# Editing a nanobody against a DUF1878 family protein

The target is a DUF1878 family protein from Bacillaceae. The site considered here is a mostly helical surface that mixes acidic, polar and hydrophobic side chains.

Target sequence: MDSLEKRLATLEYYHTLMLQMIEPNRFPFYHLVMERGLTREEIEELYAICDELTYLHEEQKAQGLVIFTDLLTQFAGQLNEKLEIVETVQALSKQGLYKSLMNDFIALM

Starting nanobody: QLQLVESGGGLVQAGGSMRLSCAASRNIDLFSMGWHRQAPGKQRELVAKIRKDSTYIADSVKGRFTISRDNTKNTVYLQMNSLKVEDTAVYYCAAYSRYAKKLYWGQGTQVTVSS

Structure prediction before any mutation:
């Protein structure tokens, strides 16, 4: 095993140890993105989508809207193909990421 | 911090074409740039979005609209072909900065498609 491969194996082991230090199910979104093999860039793109939709969500709520089907449609159309819509929305909500937006999406599903 | 100015809107016959332009006051390379539209009595909806190496086109206009950008001119374009009366709306340019965590809007340009 070459030096680089040995270092990678050591880092992967440390990663396993760190996951054991975290209570199960506290980070369902992080677990999902690692399981589905999203890169940093793909995760950051998802955050950019959610940030933009959150801004729109706040604007629409201020205008008195209570149903956000259009935003869910935008989310679904832009979601990385490695991720499934329902699973991703639930994981984000349970982890407390974009919670207000994701809860309104859950209400539509 | 970022200003967006739309141009190119107006009156067009159904089946016609129109190109909208959105000039930004600074470099847009790191922004998510998009076009939204709002028809009378409807909610504003995303029509097209461009970010780095990817584009999104809404299903309602797929095959008819194309988004592009020219970073040397800090400009985003919406090419609208085969226009229909239901495309009548105010079209807004939008830019999202992940760094500033802010969405910037233009003032909008009216597109009216007559039959």
């Amino acid at each position: 095993m070459d030096s680089l491969e040995k270092r990678l194996a050591t880092l992967e082991y440390y990663h396993t140890l760190m996951l054991q230090m975290i209570e199960p199910n506290r980070f369902p979104f992080y677990h999902l993105v690692m399981e589905r093999g999203l890169t940093r860039e793909e995760i950051e793109e998802l955050y950019a989508i959610c940030d933009e939709l959150t801004y729109l969500h706040e604007e629409q709520k201020a205008q008195g809207l209570v149903i956000f089907t259009d935003l869910l449609t935008q989310f679904a159309g832009q979601l990385n193909e490695k991720l499934e819509i329902v699973e991703t929305v639930q994981a984000l909500s349970k982890q407390g990421l974009y919670k207000s937006l994701m809860n309104d999406f859950i209400a539509l599903m | 911090q970022l200003q967006l100015v739309e141009s190119g809107g107006g009156l067009v016959q159904a089946g016609g074409s129109m190109r909208l332009s959105c000039a930004a006051s600074r470099n847009i390379d790191l922004f998510s740039m998009g076009w939204h539209r709002q028809a009378p009595g409807k909610q504003r909806e995303l029509v097209a979005k461009i970010r780095k190496d990817s584009t999104y086109i809404a299903d309602s206009v797929k095959g008819r609209f194309t988004i592009s950008r020219d970073n040397t001119k800090n400009t985003v374009y919406l090419q609208m072909n085969s226009l229909k009366v239901e495309d009548t709306a105010v079209y807004y340019c939008a830019a999202y900065s992940r760094y500033a965590k802010k969405l910037y809007w233009g003032q909008g340009t009216q597109v009216t498609v007559s039959s």

All structures and binding effects described here, however plausible, are computed predictions rather than measurements. Residues are numbered sequentially along each chain, not by an antibody convention. Each round edits the working design, meaning the best so far, and is compared with it.

## The base of CDR3, with CDR2 and CDR1

Round 1 tries Y96R in CDR3. In this variant, predicted recognition of the target is poorer. Neither it nor the starting nanobody can be placed reliably on the target, so contacts cannot explain the result. The starting sequence remains the working design.

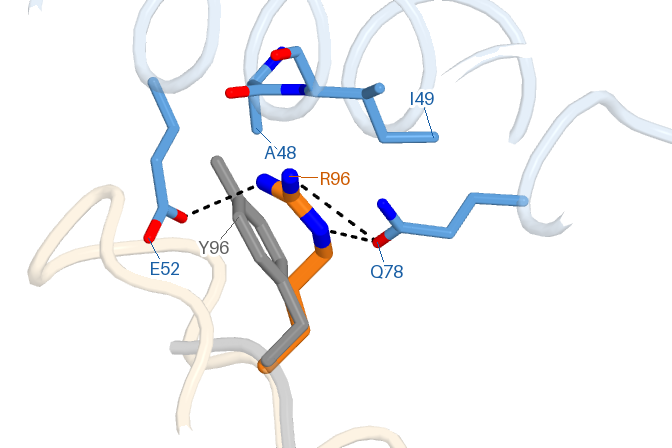
Y96R, with the old binder laid onto the new pose, shows the old side chain in gray, the new one in orange, and target A48, I49, E52 and Q78 in blue. These views use one predicted model apiece and draw its polar contacts as dashes; the discussion ignores those that don't recur across predictions.

In round 2, S54R+Y96F favors predicted binding, and both edits are kept. The binder now has a defined placement: its R54, in CDR2, forms a salt bridge with target E45, and its F96 rests against target D51, E52 and Y55. Arginine complements an acidic neighbor, and removing the tyrosine hydroxyl may make the ring easier to bury, but neither edit can be credited alone.

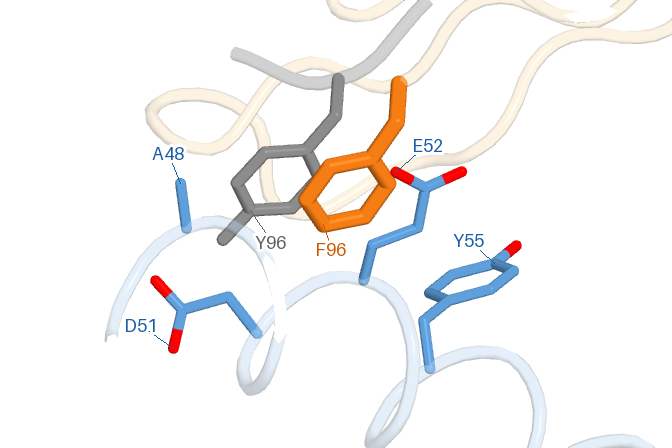
Y96F is shown with target A48, D51, E52 and Y55.

Introducing F31A into CDR1 in round 3 raises the predicted affinity, and the edit is carried forward. The phenylalanine has no stable contact, while the alanine grazes target A48. Binder R51 moves from target A48 to I49 and gains a salt bridge with target E52. Binder K49 also meets that glutamate, giving up a hydrogen bond to target Q78. Removing an idle ring may let CDR2 settle more favorably.

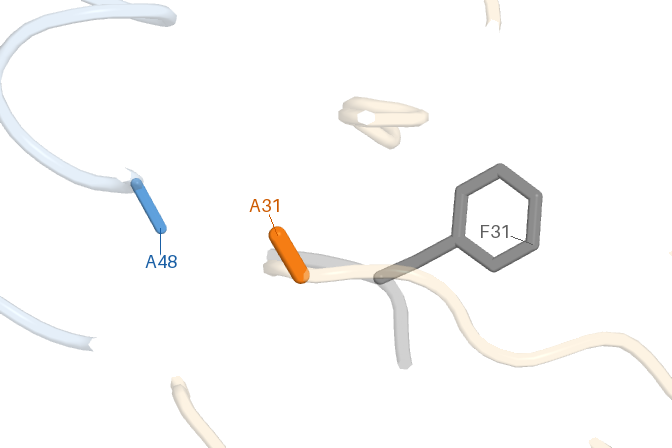
F31A is shown beside target A48, with the old binder laid onto the new pose.

## CDR3 along the target helix, with edits in CDR2

Where K102E is made, in round 4, the modelled affinity falls sharply. Binder K102 lies against target Y55, whereas the glutamate variant has no reliable placement. The new negative charge is plausibly repelled by the acidic residues of this helix. The working design keeps its lysine.

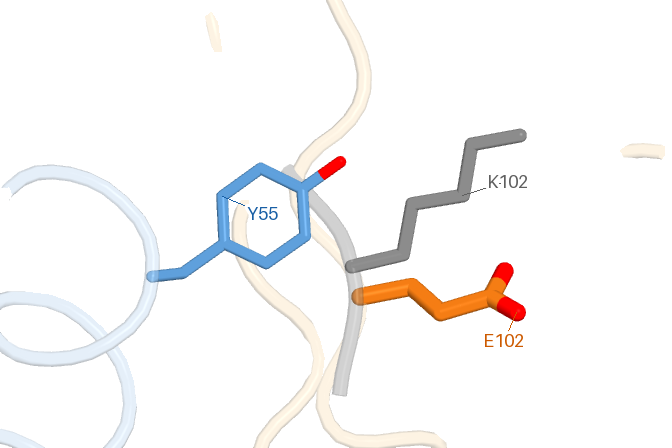
K102E is shown beside target Y55.

Carrying K52S+L103I in round 5, the binder is expected to attach more firmly, and both edits are adopted. Binder K52 only brushes target E41 and E45, and serine makes no lasting contact. Binder I103 covers target E52, Y55 and L56 just as leucine does, while binder K49 gains contact with target Q78. These small differences do not clearly explain the gain.

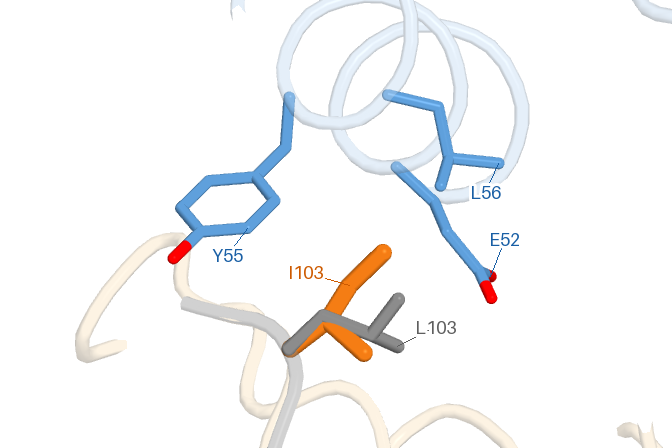
L103I is shown with target E52, Y55 and L56.

In the Y56S+R98E+I103L variant of round 6, predicted recognition is far poorer, and the edits are dropped. In the working design, binder Y56 lies on target G77 and Q78, while binder R98 forms salt bridges with target E44 and D51 and leans on Y47 and A48. The variant cannot be placed with confidence. Reversing a charge beside those carboxylates is a likely cause, though the lost ring may contribute.

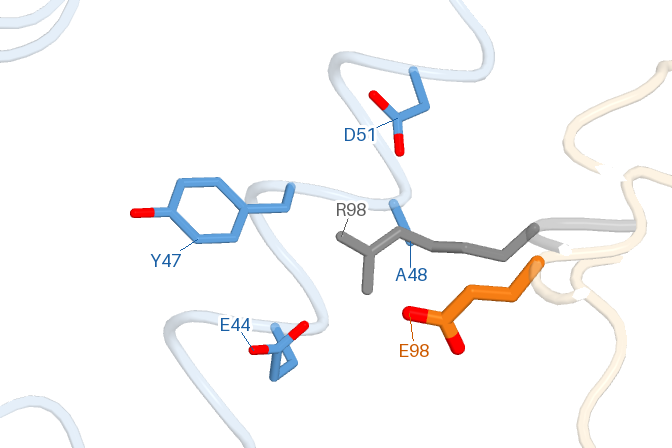
R98E is shown with target E44, Y47, A48 and D51, with the variant laid onto the earlier design's pose.

In round 7, R54S+F96Y+I103L strongly disfavors predicted binding and is set aside. Binder R54 by now pairs with target E81, a salt bridge that serine cannot make. Binder Y96 still meets target D51 and E52, but the leucine at 103 loses target E52. Elsewhere, binder R98 loses target E44 and A48, and binder K49 loses target Q78. The loosening is spread across the interface and cannot be assigned to one edit.

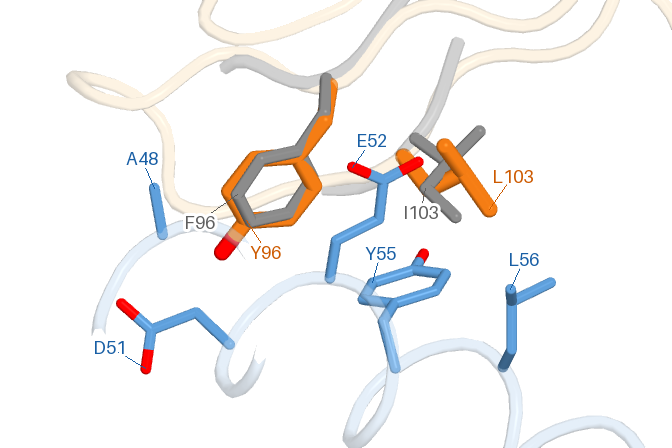
I103L and F96Y are shown with target A48, D51, E52, Y55 and L56.

Introducing R98F alone in round 8 greatly lowers the computed affinity, so arginine stays. Phenylalanine keeps neither the salt bridges to target E44 and D51 nor the packing against Y47 and A48. Binder K101 takes up a salt bridge with target D51, evidently without making up the loss. This single edit shows that position 98 matters and suggests that hydrophobic bulk cannot replace its charge.

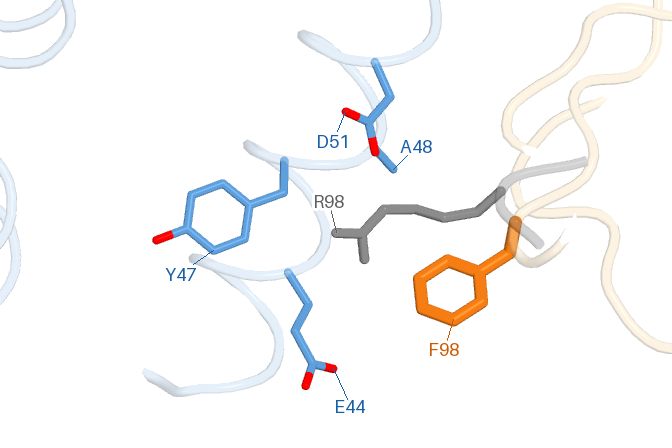
R98F is shown with target E44, Y47, A48 and D51.

Where F96N+K101Y+K102W is made, in round 9, predicted affinity drops steeply, and the working design stands. Beforehand, binder F96 sits against target D51 and E52, binder K101 skims target D51 and Y55, and binder K102 rests on that tyrosine. Afterward, no dependable placement emerges. Losing the ring at 96, removing two positive charges and adding bulky aromatics could each play a part.

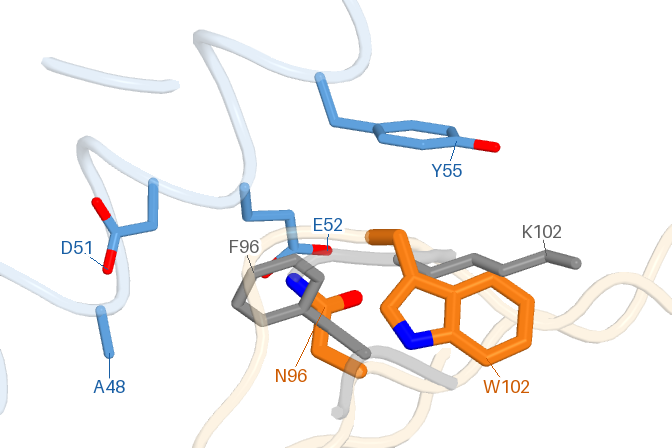
K102W and F96N are shown with target A48, D51, E52 and Y55, with the variant laid onto the earlier design's pose.

Carrying Y56F+R98K+I103L in round 10, the binder is expected to attach about as firmly, and the working design is unchanged. Binder F56 keeps target G77 but not Q78, and binder L103 matches the contacts of isoleucine. Binder K98 holds none of arginine's partners steadily, while binder K101 closes on target D51. Set beside R98F, this suggests that positive charge at 98 helps even without a fixed salt bridge, although the other edits could be masking a cost.

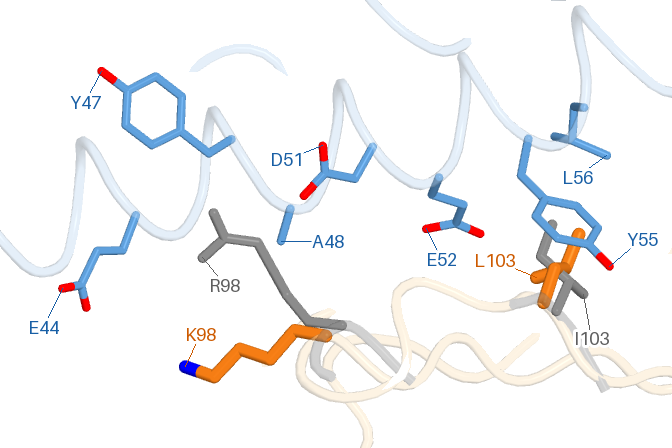
I103L and R98K are shown with target E44, Y47, A48, D51, E52, Y55 and L56.

## CDR2 and the edges of the site

In the T55P+Y56F+I103L variant of round 11, predicted recognition is better, and this becomes the working design. The binder's ring at 56 shifts from target G77 and Q78 to T73, Q74 and G77, where glycine leaves room for a flat side chain. Binder position 55 makes no steady contact before or after, though proline may stiffen the loop. Binder L103 keeps target Y55 and L56 but not E52.

The polar contacts also rearrange. Binder K49 gains a hydrogen bond to target Q74, and binder R51 and R98 both form salt bridges with target E45, with R98 giving up those to target E44 and D51. This variant differs from that of round 10 in both P55 and R98, so proline cannot take sole credit.

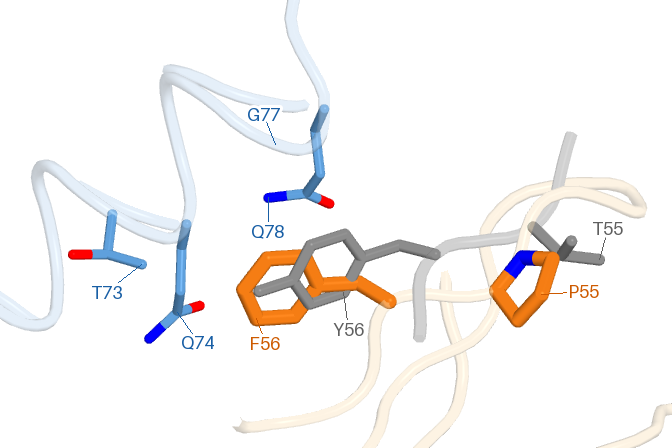
Y56F and T55P are shown with target T73, Q74, G77 and Q78.

In round 12, A31S within CDR1 disfavors predicted binding, and alanine is retained. Both side chains only graze target A48, yet binder R98 loses its hydrogen bond to the backbone of target E44 and its salt bridge with E45. Together with F31A, this suggests that position 31 acts through neighboring loops and suits a small, nonpolar residue.

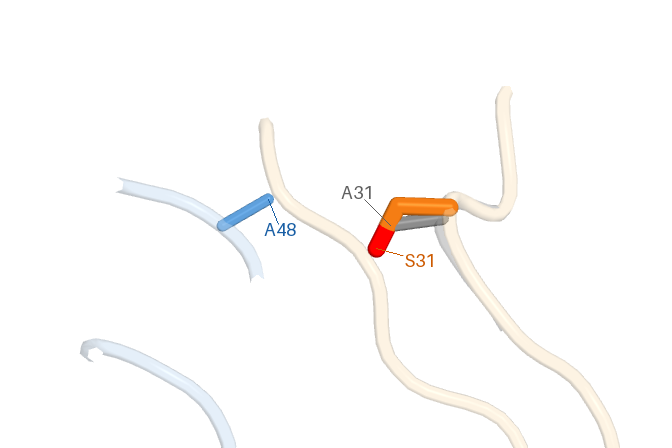
A31S is shown beside target A48.

Introducing D29N+K102E in round 13 lowers the modelled affinity, and neither edit is kept. Binder position 29 has no stable contact in either form. Glutamate at 102 scarcely reaches target Y55, on which lysine rests, and binder K49 loses target Q78. The direction agrees with round 4, but the milder penalty could reflect either D29N or the changed working design.

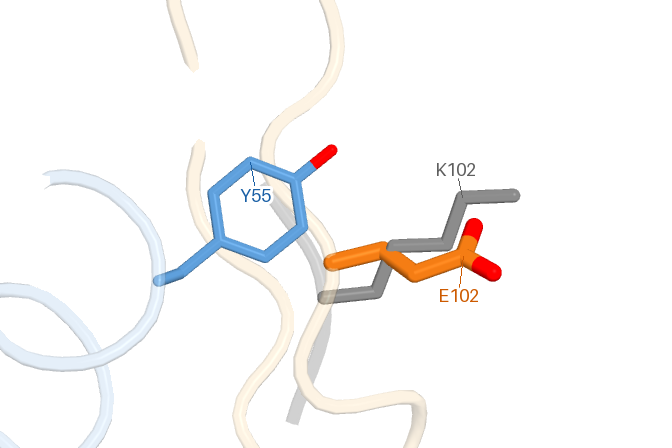
K102E is shown with target Y55.

## The CDR2 face and position 103

Where K49S+R51V is made, in round 14, predicted affinity declines, and the pair is rejected. Binder K49 and R51 both form salt bridges with target E52, and they hydrogen-bond to target Q74 and Q78 respectively. The arginine also pairs with target E45. In their place, serine merely brushes target Q78 and valine keeps only the packing against target I49. Binder R54 picks up target E45 and binder R98 switches its salt bridge to target E44, but these shifts apparently cannot replace the long, basic side chains.

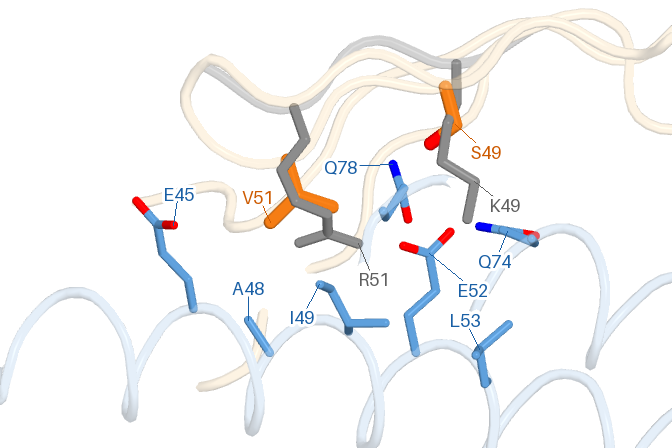
R51V and K49S are shown with target E45, I49, E52, Q74 and Q78 among their neighbors.

Carrying R51W+R54G+L103Q in round 15, the binder is expected to attach far less firmly. It has no trustworthy placement and is discarded. Tryptophan cannot reproduce the salt bridges of binder R51, and glutamine puts a polar group where leucine meets target Y55 and L56. Binder R54 only skims target G77, Q78 and L79, but glycine there removes a charge and may loosen the loop.

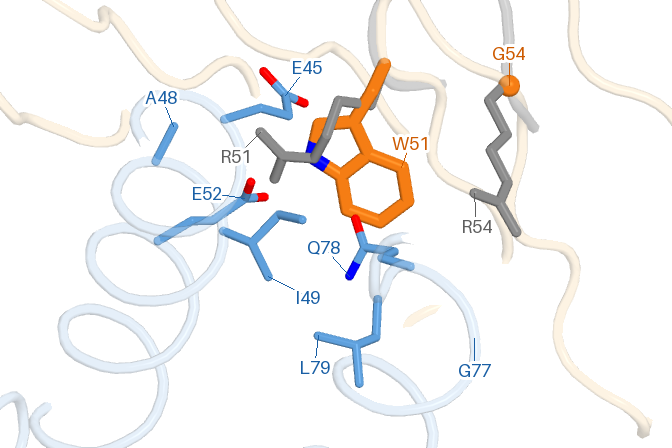
R51W and R54G are shown near target E45, I49, E52, G77, Q78 and L79, with the variant laid onto the earlier design's pose.

In round 16, F56V+L103P strongly disfavors computed binding and is not adopted. Valine touches target Q74 and Q78 instead of spanning T73, Q74 and G77, and proline keeps target Y55 but loses L56. Binder K49 loses target Q78, although binder Q43 gains a hydrogen bond to target Q63. Both edits shrink a hydrophobic side chain, and proline may also distort the CDR3 backbone.

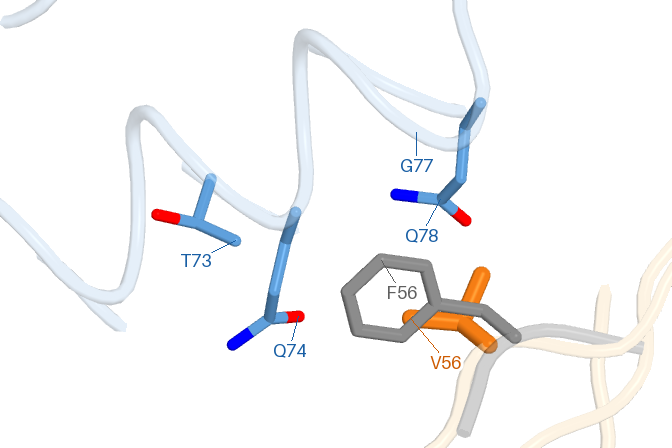
F56V is shown with target T73, Q74, G77 and Q78.

In round 17, R51Y+F56G+L103Y disfavors predicted binding, leaving the working design in place. Both tyrosines hydrogen-bond to target E52, with binder Y51 also lying against target A48, I49 and Q78, and binder Y103 against target Y55 and L56. Binder R54 gains a salt bridge with target E45. However, the salt bridges of binder R51 are gone, glycine barely reaches target Q78, binder F96 loses target D51, and binder R98 loses the backbone of target E44. The new contacts seem not to repay the lost charge and ring.

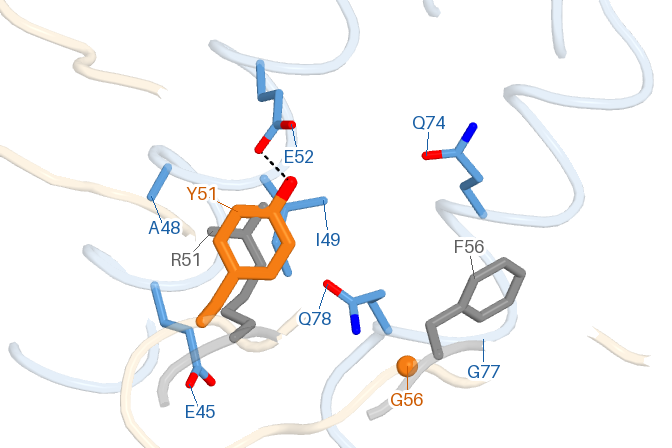
R51Y and F56G are shown with target E45, A48, I49, E52, Q74, G77 and Q78.

## The whole interface

The best design is the one from round 11, carrying F31A+K52S+S54R+T55P+Y56F+Y96F, with position 103 back at leucine. It is predicted to bind far better than the start, and its interface is modelled with moderate confidence.

Final sequence: QLQLVESGGGLVQAGGSMRLSCAASRNIDLASMGWHRQAPGKQRELVAKIRSDRPFIADSVKGRFTISRDNTKNTVYLQMNSLKVEDTAVYYCAAFSRYAKKLYWGQGTQVTVSS

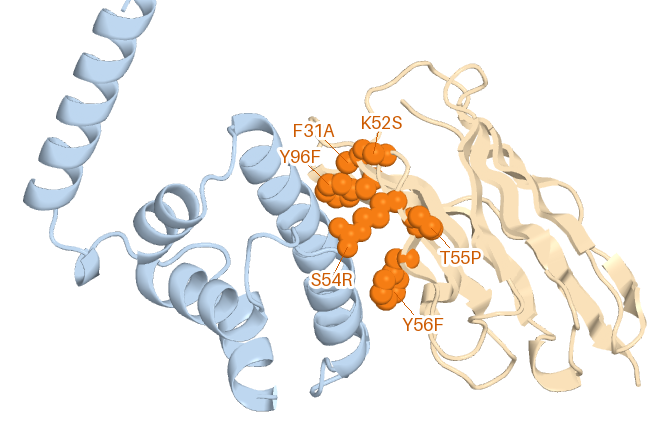
The final complex shows the target in pale blue and the binder in pale orange, with side chains that differ from the start as orange spheres.

The predictions favor a binder that meets this target's acidic helix with long, positively charged side chains. Binder K49 and R51 converge on target E52, and binder R51 and R98 on target E45. Lysine may be tolerated at 98, and it is preferred to glutamate at 102, beside target Y55.

Around these charges, the predictions favor hydrophobic packing: binder F56 over target T73, Q74 and G77, binder F96 against target D51 and E52, and leucine or isoleucine at 103 against target Y55 and L56. Alanine does best of the residues tried at 31. A hydrogen bond from binder S32 to target E52, and framework contacts from binder Q43 and L46 to target L65 and Q74, remain untested.

The changes most clearly predicted to hurt are glutamate at binder position 102, phenylalanine at 98 and serine at 31. Combined edits also argue, less directly, against an acid at 98, removing the charges at 49 and 51, shrinking the ring at 56, or placing proline or glutamine at 103.